# Edits to an antibody Fv against L-rhamnose mutarotase

The target was L-rhamnose mutarotase from *Verminephrobacter eiseniae*.

Target sequence: MSTEKVAFRMFLIPGCAAEYQRRHAAIWPELSALLRAAGVSDYSIYLDQEHHVLFATLRRSRAHGMDALPAHPVMRRWWAHMADIMRYGTDGTPIVEPLPCMFHMD

Starting Fv, numbered sequentially along each chain: VH: QVQLVQSGAEVKKPGASVKVSCKAFGYTFTGFLMHWVRQAPGQGLEWVGWINPLNGKTRYAQKFQGRVTMTRDTSISTAYMELSRLRSDDTAVYYCARFGSSSYYDPDYYWGQGTMVTVSS VL: DIQMTQSPSSVSASVGDRVTIACQASQSISKYLNWYQQRPGKAPQLLIYKASTLQSGVPSRFSGSGSGTDFTLTINSLQPEDFATYYCQQDYNSLATFGGGTKLEIK

Co-folded model of the target and the binder:
């Protein structure tokens, strides 16, 4: 099964690192299931504490369903749930900046 | 199929309050911010604020802080905006709007039909 | 609050002309700027998001450019249906601040 690795960054409101971590420790089972059904695996989020930047990496199947996630009620509810501690656009989703892959080694 | 239906026009005297409603159809109400934007006759668009229907949290433009209250009733998928201590310069069409996307990169913006609020002595 | 300044406030032009509308943010908003068209008596409609990406169904004569604080909407080969008012709007911090608008009048 072919997968690809992607990376992106998001932006945390200063002072909210502990709360961000706490909410993800209590991630909704239905959100985890949704992400897996969309072909997402090996999803990690790292924090640059000094700059309040979240760096995410994940693997996704090449036939992934991630582009449909913004329409899914569970995904929308999760984004609404997180909105007070992250930088968001007017659409109620996190500001996300894709990062190009500069090197990969198996 | 997404639709935002607002309450009817209001005429108010200075010093009164007005409460405008916006009923949402065709999408998960709690999954998107609900914005309020007004437009005075012959003037530009002015953002008033938003409410997060999931948890009721709000953000207001500084100009309206202290005079506007946004609420919602999730049981009937309805958002409300109340503006108090009305002045003649609050005369405007008030829109609710959902700024959201059904895909990651293709935003779907929906606006209510607008509610005319007229403040006159 | 982030302030958005548009210029000019109005412009008169002929069919076939190229029109350029400017928008300036009071602080950097990266590329998070939207452009709207509003016809008289109608709600605004999105033309461009993320500074330069055309909304589905928007004619290719519309284009957007810029990042940081300075942004431009360009209409190449103006058509009669482009008579409208145009607004920029920052999309950087969920506070949907609009510019003052530019009224485009067809000669």
């Amino acid at each position: 099964m072919s997968t690809e690795k992607v990376a992106f960054r998001m932006f945390l409101i200063p002072g909210c690192a502990a709360e961000y971590q706490r909410r993800h420790a209590a991630i909704w089972p239905e959100l985890s299931a949704l992400l897996r059904a969309a072909g997402v695996s090996d999803y990690s989020i790292y924090l640059d504490q000094e700059h309040h930047v979240l760096f995410a990496t994940l693997r996704r199947s090449r036939a992934h369903g991630m582009d449909a996630l913004p329409a899914h009620p569970v995904m929308r509810r999760w984004w609404a749930h997180m909105a007070d501690i992250m930088r968001y656009g007017t659409d109620g989703t996190p500001i996300v900046e894709p990062l190009p892959c500069m090197f990969h080694m198996d | 199929q997404v639709q935002l239906v607002q309450s009817g026009a209001e005429v108010k005297k200075p010093g009164a309050s007005v409460k405008v409603s916006c009923k949402a159809f065709g999408y998960t109400f709690t999954g998107f911010l609900m914005h309020w934007v007004r437009q005075a006759p012959g003037q530009g668009l002015e953002w008033v604020g938003w409410i997060n229907p999931l948890n009721g949290k709000t953000r207001y433009a500084q100009k309206f802080q202290g005079r506007v209250t946004m609420t919602r009733d999730t049981s009937i998928s309805t958002a409300y905006m109340e503006l108090s201590r009305l002045r003649s310069d609050d005369t405007a069409v008030y829109y609710c709007a959902r700024f959201g996307s059904s895909s990651y990169y293709d935003p779907d913006y929906y606006w209510g039909q607008g509610t005319m609020v007229t403040v006159s002595s | 609050d982030i302030q958005m300044t548009q210029s000019p406030s109005s412009v008169s032009a002929s069919v076939g002309d190229r029109v350029t509308i400017a928008c300036q943010a009071s602080q950097s908003i990266s590329k998070y700027l939207n452009w709207y068209q509003q016809r008289p008596g109608k709600a605004p409609q999105l033309l461009i998001y993320k500074a330069s990406t055309l909304q589905s169904g928007v004619p290719s004569r519309f284009s957007g450019s810029g990042s940081g604080t300075d942004f431009t909407l360009t209409i190449n080969s103006l058509q009669p249906e482009d008579f409208a008012t145009y607004y920029c709007q920052q999309d950087y911090n969920s506070l949907a601040t609009f510019g003052g608008g530019t009224k485009l009048e067809i000669k």

All structures and outcomes were computed rather than measured, so changes in binding reflect how each variant's predicted interface was rated.

## Trial 1: VL Asp91→Ser + Asn93→Ser

VL Asp91→Ser + Asn93→Ser ranked higher than the starting design and became the running best. In CDR-L3, Asp91 had packed against target Thr90 and hydrogen-bonded to it, while Asn93 had only grazed target Tyr88. Both serines made backbone-to-backbone hydrogen bonds with Thr90, and VL Gln89, Gln90 and Leu95 gained bonds to it too. Smaller side chains probably let the two loops approach more closely, although the edits were not tested separately.

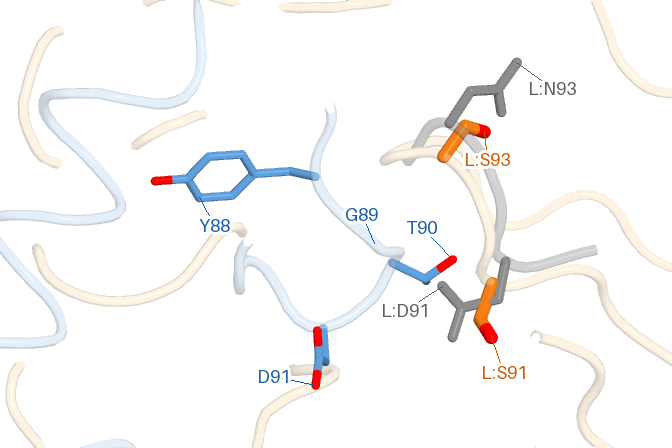
VL Asp91→Ser + Asn93→Ser beside target Tyr88 to Asp91, with old side chains gray, new ones orange and target residues blue. Each close-up shows one of several predicted models, with close polar atoms joined by dashes; the description keeps to bonds found in a majority of the models.

## Trial 2: VH Asn55→Asp + Ser103→Gln

The calculation disfavored VH Asn55→Asp + Ser103→Gln, and the pair was dropped. Position 55 in CDR-H2 lost a marginal contact with target Ala80. In CDR-H3, position 103 exchanged packing against target Asp67 for a hydrogen bond to the target Val96 backbone. Backbone bonds from VH Gly31 to target Arg76 and from VH Tyr104 to Asp67 disappeared, which may have outweighed the gains.

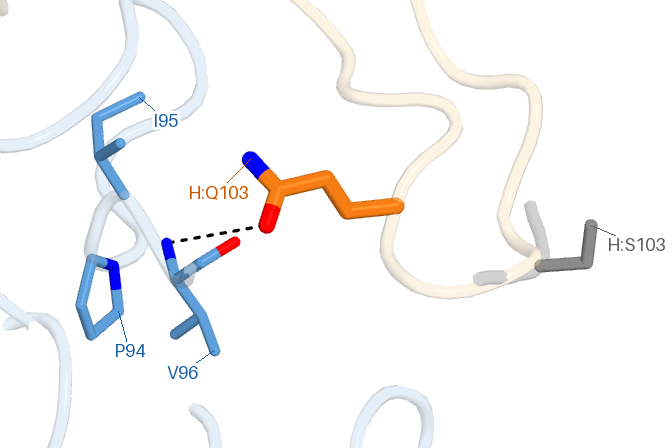
VH Ser103→Gln near target Pro94, Ile95 and Val96, with the old binder superimposed on the new pose.

## Trial 3: VH Gly31→Leu

VH Gly31→Leu left the ranking essentially unchanged and was not kept. The CDR-H1 glycine had made a backbone hydrogen bond to target Arg76, whereas leucine lay against target Pro73, Arg76 and Arg77. Losses elsewhere, including the contact between VH Thr28 and Pro73, may have offset this added packing.

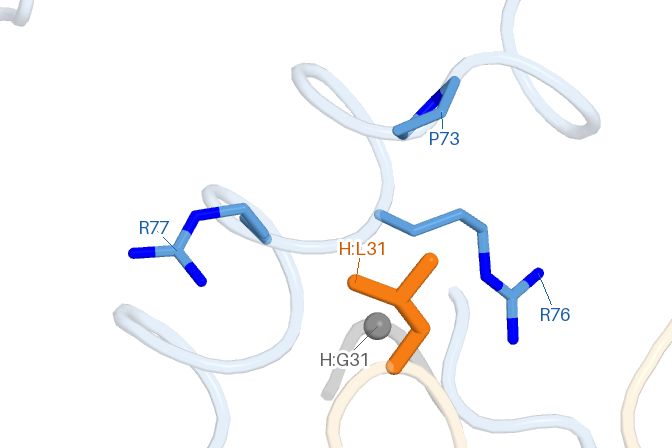
VH Gly31→Leu with target Pro73, Arg76 and Arg77.

## Trial 4: VH Ser103→Asn + VL Ser91→Gly + Ser93→Tyr

With VH Ser103→Asn + VL Ser91→Gly + Ser93→Tyr, the modelled interface deteriorated sharply, and the running best stood. VL Gly91 retained its backbone bond to target Thr90, but VL Tyr93 lacked the bonds serine had made there, and VL Gln90 lost its own. VH Asn103 also gave up the contact with target Asp67. A bulky ring at VL 93 plausibly disrupted the close fit around Thr90, though the other edits may have contributed.

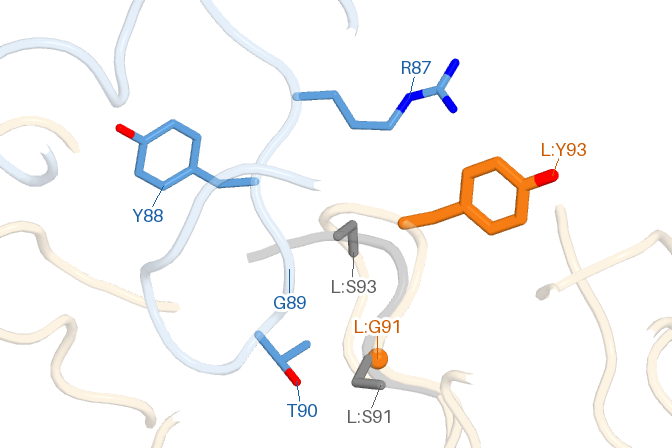
VL Ser91→Gly + Ser93→Tyr alongside target Arg87 to Thr90.

## Trial 5: VH Phe32→Asp + Ser101→Lys

VH Phe32→Asp + Ser101→Lys was predicted to destabilize the complex and was discarded. Asp32 replaced aromatic packing against target Arg76 with a salt bridge. Lys101 turned a hydrogen bond to target Asp91 into another salt bridge and reached target Pro70 and Thr93. However, VH Arg98 now lay near the like-charged Arg76, and VH Gly31 and Tyr104 lost backbone bonds to the target. The ion pairs may not have repaid these costs and that of stripping water from charged groups.

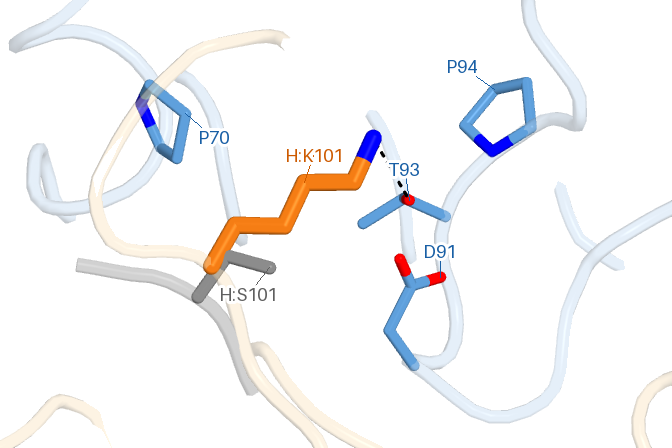
VH Ser101→Lys among target Pro70, Asp91, Thr93 and Pro94.

## Trial 6: VH Gly31→Leu + Leu33→Trp + Ser103→Gln

The modelled interface improved with VH Gly31→Leu + Leu33→Trp + Ser103→Gln, and all three edits were carried forward. Leu33 in CDR-H1 had made no consistent contact, whereas the larger tryptophan reached target Thr90 and Gly92. Leu31 packed against target Pro73 and Arg76 while keeping the backbone bond, and Gln103 left target Asp67 and merely brushed Val96.

Since Leu31 alone had been neutral, tryptophan was the likeliest contributor, though it was not isolated. A flat ring is well suited to the backbone that a glycine leaves exposed.

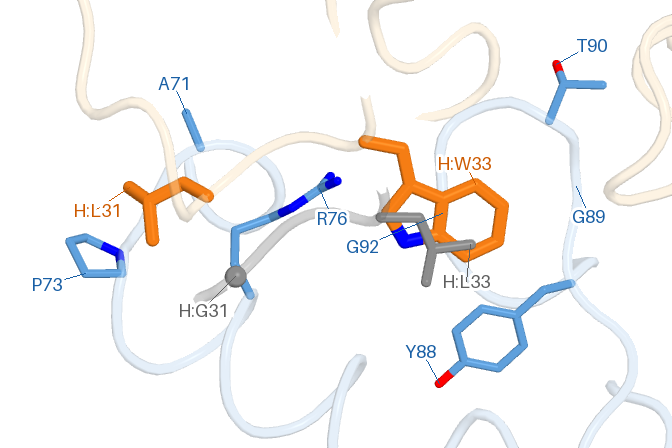
VH Gly31→Leu + Leu33→Trp with target residues including Pro73, Arg76, Thr90 and Gly92.

## Trial 7: VH Phe32→Tyr + VL Ser91→His

VH Phe32→Tyr + VL Ser91→His ranked lower and was set aside. Both positions preserved their contacts, Tyr32 with target Arg76 and His91 with target Thr90. Nearby, VH Trp33 lost its packing against Thr90, as did VH Leu31 against Arg76. Histidine may have crowded the threonine's surroundings, but new contacts also formed elsewhere, leaving the cause uncertain.

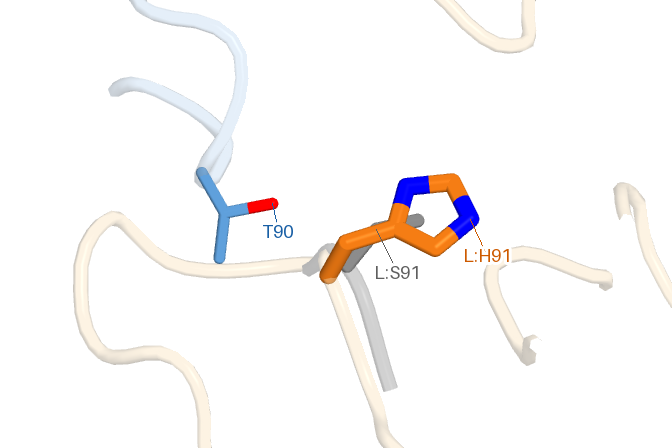
VL Ser91→His next to target Thr90.

## Trial 8: VH Phe32→Tyr + Asn55→Asp + Ser102→Glu + VL Ser94→Gln

The calculation slightly favored VH Phe32→Tyr + Asn55→Asp + Ser102→Glu + VL Ser94→Gln, which became the running best. VL Gln94 kept serine's backbone bond with target Tyr88, while its longer side chain packed against that residue and hydrogen-bonded to the target Ala83 backbone. In VH, Tyr32 loosened from target Arg76, Asp55 remained peripheral, and Glu102 lost a backbone bond to target Asp91. Glutamine's reach was thus a plausible but unproven source of the gain.

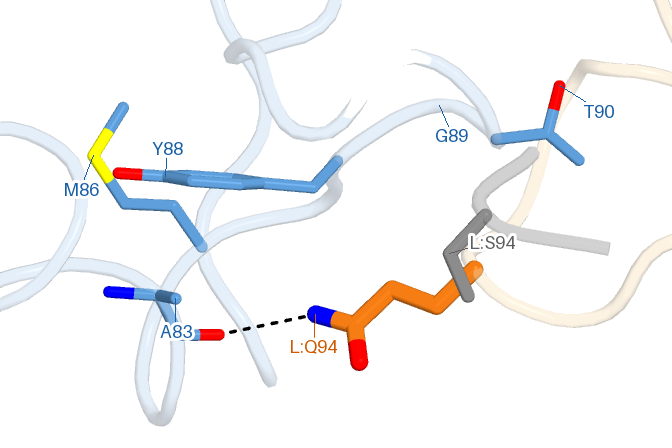
VL Ser94→Gln near target Ala83, Met86 and Tyr88.

## Trial 9: VH Tyr104→Phe

VH Tyr104→Phe ranked level with the running best and was not adopted. Removing the hydroxyl from this CDR-H3 residue eliminated a hydrogen bond to target Arg76, but the ring still rested against target Pro70, Arg76, Trp79 and Thr93. That bond apparently contributed little.

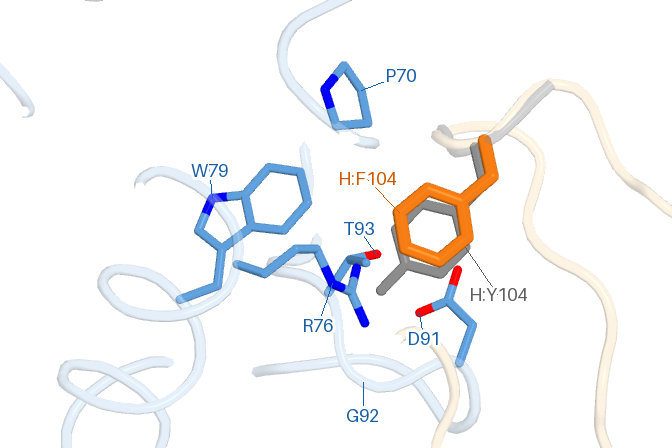
VH Tyr104→Phe among target Pro70, Arg76, Trp79 and Thr93.

## Trial 10: VH Tyr104→Leu + Asp108→Gly

VH Tyr104→Leu + Asp108→Gly was predicted to stabilize the complex slightly, and both edits were retained. Leucine maintained packing against target Pro70 and Thr93 but no longer reached Arg76 or Trp79. Position 108 had no lasting contact before or after. The contacts did not explain the gain, which might have come from a change in the shape or charge of CDR-H3.

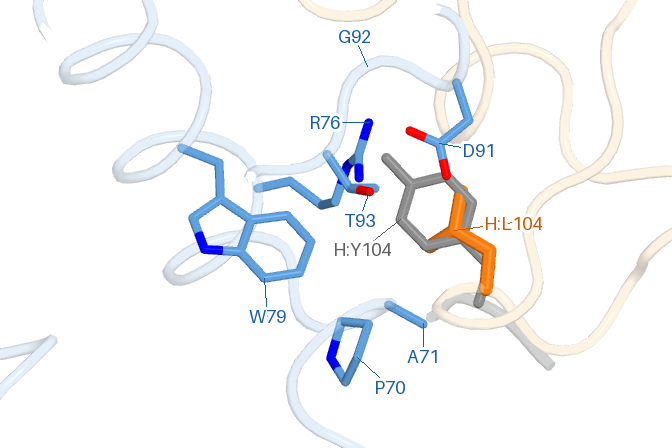
VH Tyr104→Leu with target Pro70, Ala71, Arg76, Trp79 and Thr93.

## Trial 11: VH Trp33→His + Asp55→Leu + Lys57→Ile + VL Tyr32→Met

VH Trp33→His + Asp55→Leu + Lys57→Ile + VL Tyr32→Met was disfavored, leaving the running best in place. His33 only skimmed the target loop where tryptophan had covered Gly92, and Ile57 could not reproduce lysine's hydrogen bond to the target Ala80 backbone. Leu55 gained packing against target Arg77, and VL Met32 preserved the contact with target Ile95. The losses at VH 33 and 57 were the more likely causes.

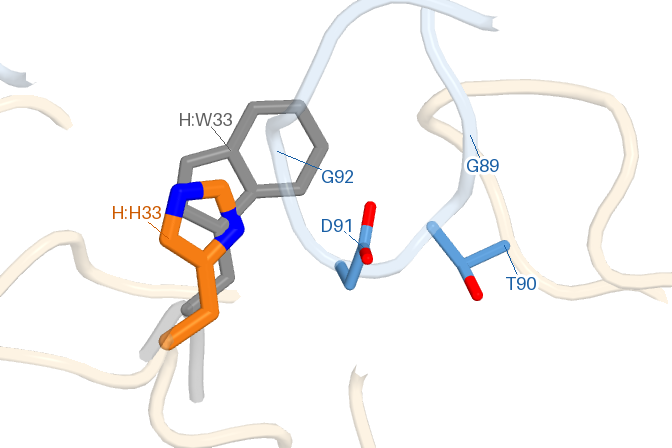
VH Trp33→His beside target Gly89 to Gly92.

## Trial 12: VL Tyr32→Ile + Gln94→Leu

VL Tyr32→Ile + Gln94→Leu ranked far lower and was rejected. In CDR-L1, isoleucine failed to maintain tyrosine's packing against target Ile95. Leu94 kept the contacts with target Tyr88 but had no side-chain amide to bond with the target Ala83 backbone. Hydrophobicity alone seemed a poor substitute for reach at one position and polarity at the other, though their shares of the loss were unknown.

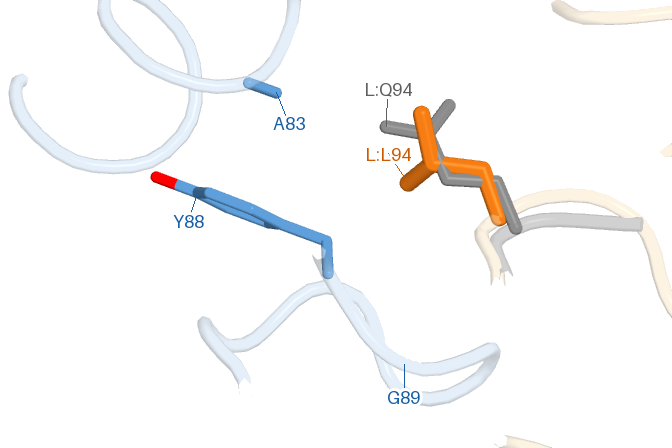
VL Gln94→Leu with target Ala83, Tyr88 and Gly89.

## Trial 13: VH Trp33→Ser + Leu104→Trp

A large destabilization was predicted for VH Trp33→Ser + Leu104→Trp, and neither edit was kept. Ser33 lost the contact with target Gly92, and VH His35 stopped packing against target Thr90. Trp104 extended leucine's packing to target Trp79 and Val96 and hydrogen-bonded to target Thr93. Either these additions could not compensate for the missing ring at position 33, or the bulk at 104 carried its own cost.

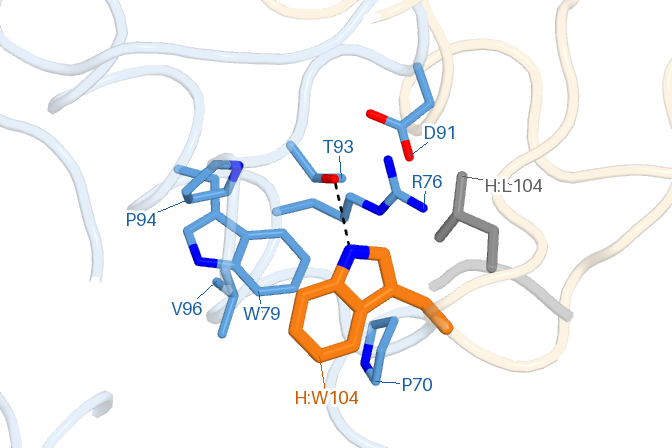
VH Leu104→Trp among target Pro70, Trp79, Thr93 and Val96.

## Trial 14: VH Leu31→Asp + Trp33→Leu + Gln103→Ser + VL Gln94→Ser

Under VH Leu31→Asp + Trp33→Leu + Gln103→Ser + VL Gln94→Ser, the modelled interface deteriorated greatly, and the set was dropped. The binder shifted on the target. Asp31 traded packing against target Ala71 and Arg76 for contact with Pro73 and a salt bridge to Arg77, while Leu33 still touched target Gly92. The serines lacked the hydrogen bonds that VH Gln103 had by then formed with target Thr93 and Pro94, and VL Gln94 with target Ala83. Losing several anchors together may have allowed the shift.

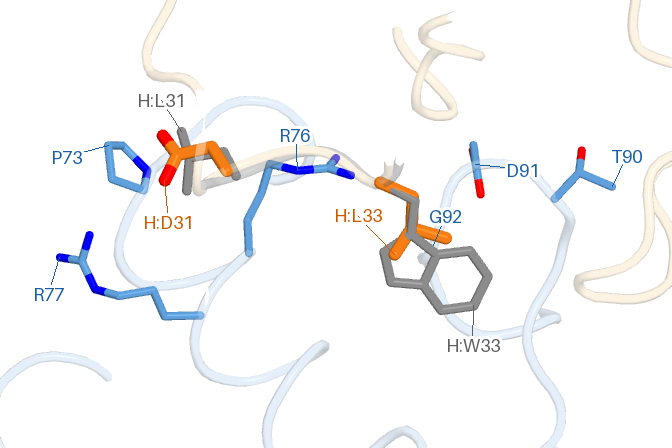
VH Leu31→Asp + Trp33→Leu near target Pro73, Arg76, Arg77 and Gly92, with the old binder overlaid on the new pose.

## Trial 15: VH Tyr105→Gly

VH Tyr105→Gly made no appreciable difference to the ranking, and tyrosine stayed. This CDR-H3 side chain had packed against target Asp67 and hydrogen-bonded to it, whereas glycine did neither. Those contacts appeared dispensable, or were balanced by new packing between VH Leu104 and target Arg76.

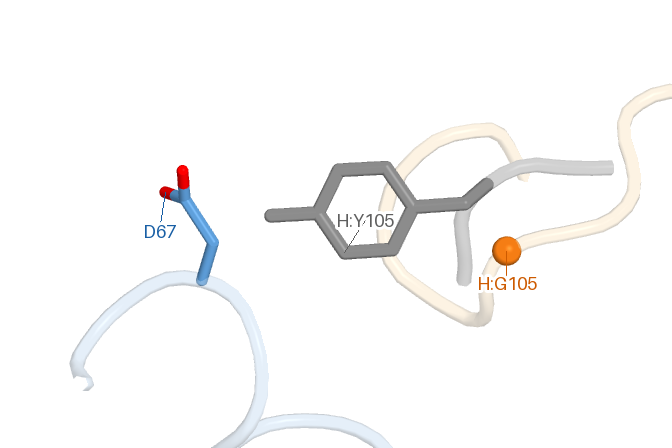
VH Tyr105→Gly beside target Asp67.

## Trial 16: VH Trp33→Ser + VL Ala96→Thr

The calculation disfavored VH Trp33→Ser + VL Ala96→Thr, so the running best was unchanged. Serine scarcely reached target Gly92, where tryptophan had packed. VL Thr96 pressed closer to target Thr90 than alanine had, but VL Ser91 lost its backbone bond and packing there. The branched side chain may have displaced a more useful contact, compounding the loss of the ring.

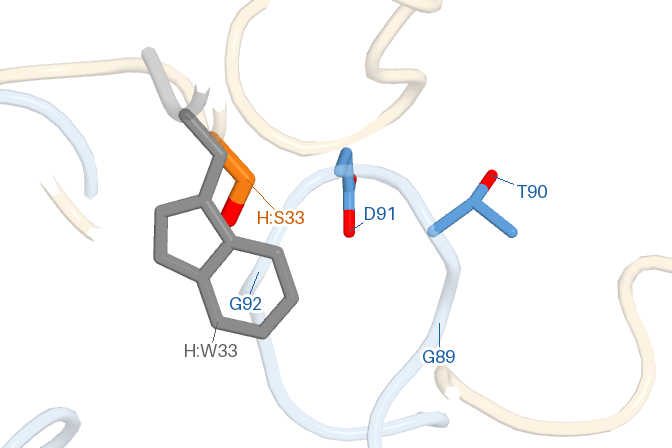
VH Trp33→Ser alongside target Gly89 to Gly92.

## Trial 17: VH Trp33→Leu + Gln103→Ser + VL Gln94→Ser

VH Trp33→Leu + Gln103→Ser + VL Gln94→Ser ranked lower and was not retained. Leu33 packed against target Asp91 as well as Gly92, and Ser103 kept a hydrogen bond to target Thr93. The glutamines' bonds to the target backbone at Pro94 and Ala83 were lost, presumably because serine was too short. The decline was milder than in trial 14, which differed only by VH Leu31→Asp, suggesting that aspartate had added harm despite its salt bridge.

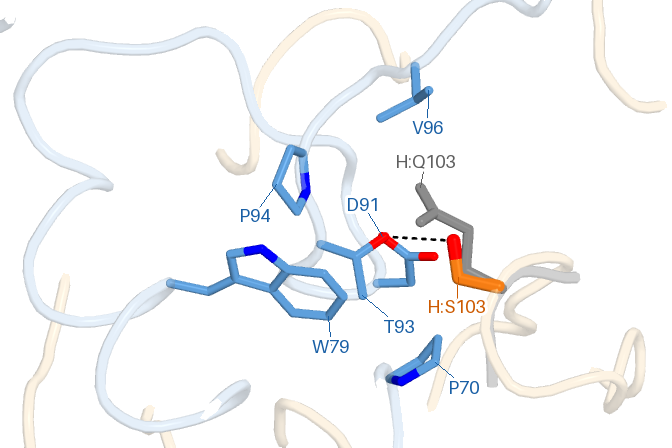
VH Gln103→Ser near target Pro70, Thr93 and Pro94.

## Trial 18: VH Pro107→Tyr

VH Pro107→Tyr slightly improved the modelled interface and became the running best. Neither residue consistently touched the target. Elsewhere in CDR-H3, Gln103 gained packing against target Pro70, and Leu104 exchanged target Thr93 for Ala71. The effect was probably indirect, perhaps through release of proline's constraint on the loop backbone.

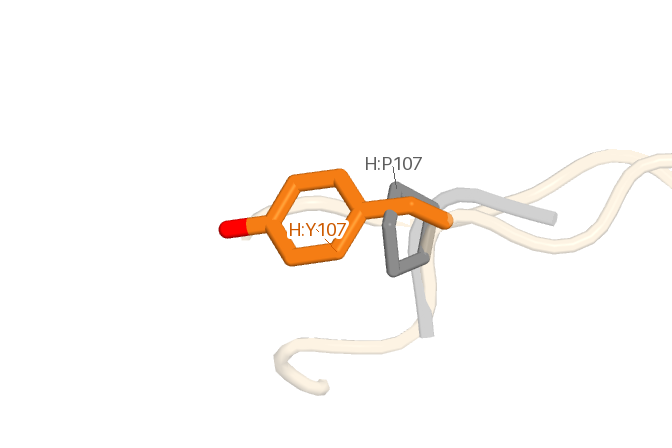
VH Pro107→Tyr, with no target residue near enough to be drawn.

## The final design and what the predictions favored

The design from trial 18 was the overall best. It ranked far higher than the start, and its interface was predicted with confidence. It carried VH Gly31→Leu + Phe32→Tyr + Leu33→Trp + Asn55→Asp + Ser102→Glu + Ser103→Gln + Tyr104→Leu + Pro107→Tyr + Asp108→Gly and VL Asp91→Ser + Asn93→Ser + Ser94→Gln.

Final Fv: VH: QVQLVQSGAEVKKPGASVKVSCKAFGYTFTLYWMHWVRQAPGQGLEWVGWINPLDGKTRYAQKFQGRVTMTRDTSISTAYMELSRLRSDDTAVYYCARFGSEQLYDYGYYWGQGTMVTVSS VL: DIQMTQSPSSVSASVGDRVTIACQASQSISKYLNWYQQRPGKAPQLLIYKASTLQSGVPSRFSGSGSGTDFTLTINSLQPEDFATYYCQQSYSQLATFGGGTKLEIK

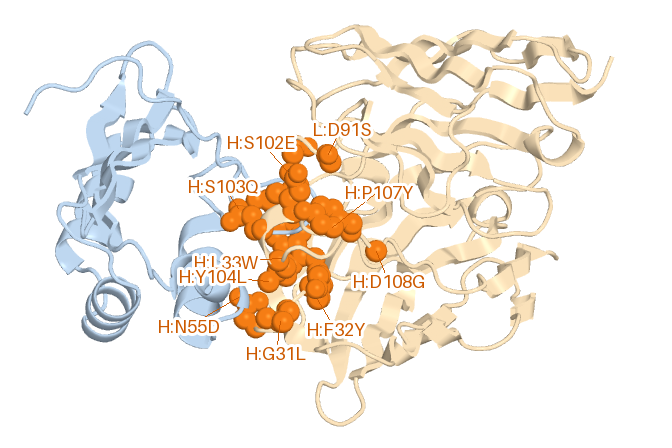
The whole final complex, with the target pale blue, the binder pale orange and side chains that differ from the start as orange spheres.

The predictions favored a close fit around the target loop from Tyr88 to Gly92. Serines at VL 91 and 93 suited backbone pairing with target Thr90, which VH His35 and Phe99 also held. Tryptophan at VH 33 covered target Gly92, and every variant replacing it ranked lower, though always alongside other edits.

Around this center, the favored designs placed long, neutral polar side chains at VL 94 and VH 103, where glutamines reached the target backbone at Ala83 and Pro94. Leucines at VH 31, 54 and 104 covered the target's helical surface at Pro70, Ala71, Arg76 and Arg77, and the ring of VL Tyr32 met target Ile95. Neither a hydroxyl at VH 104 nor a side chain at VH 105 appeared necessary.

Judging mostly from combined edits, the predictions argued against bulky residues at VL 91 or 93, a smaller residue at VH 33, loss of the glutamines' amides, and salt bridges gained at the expense of existing packing or backbone hydrogen bonds.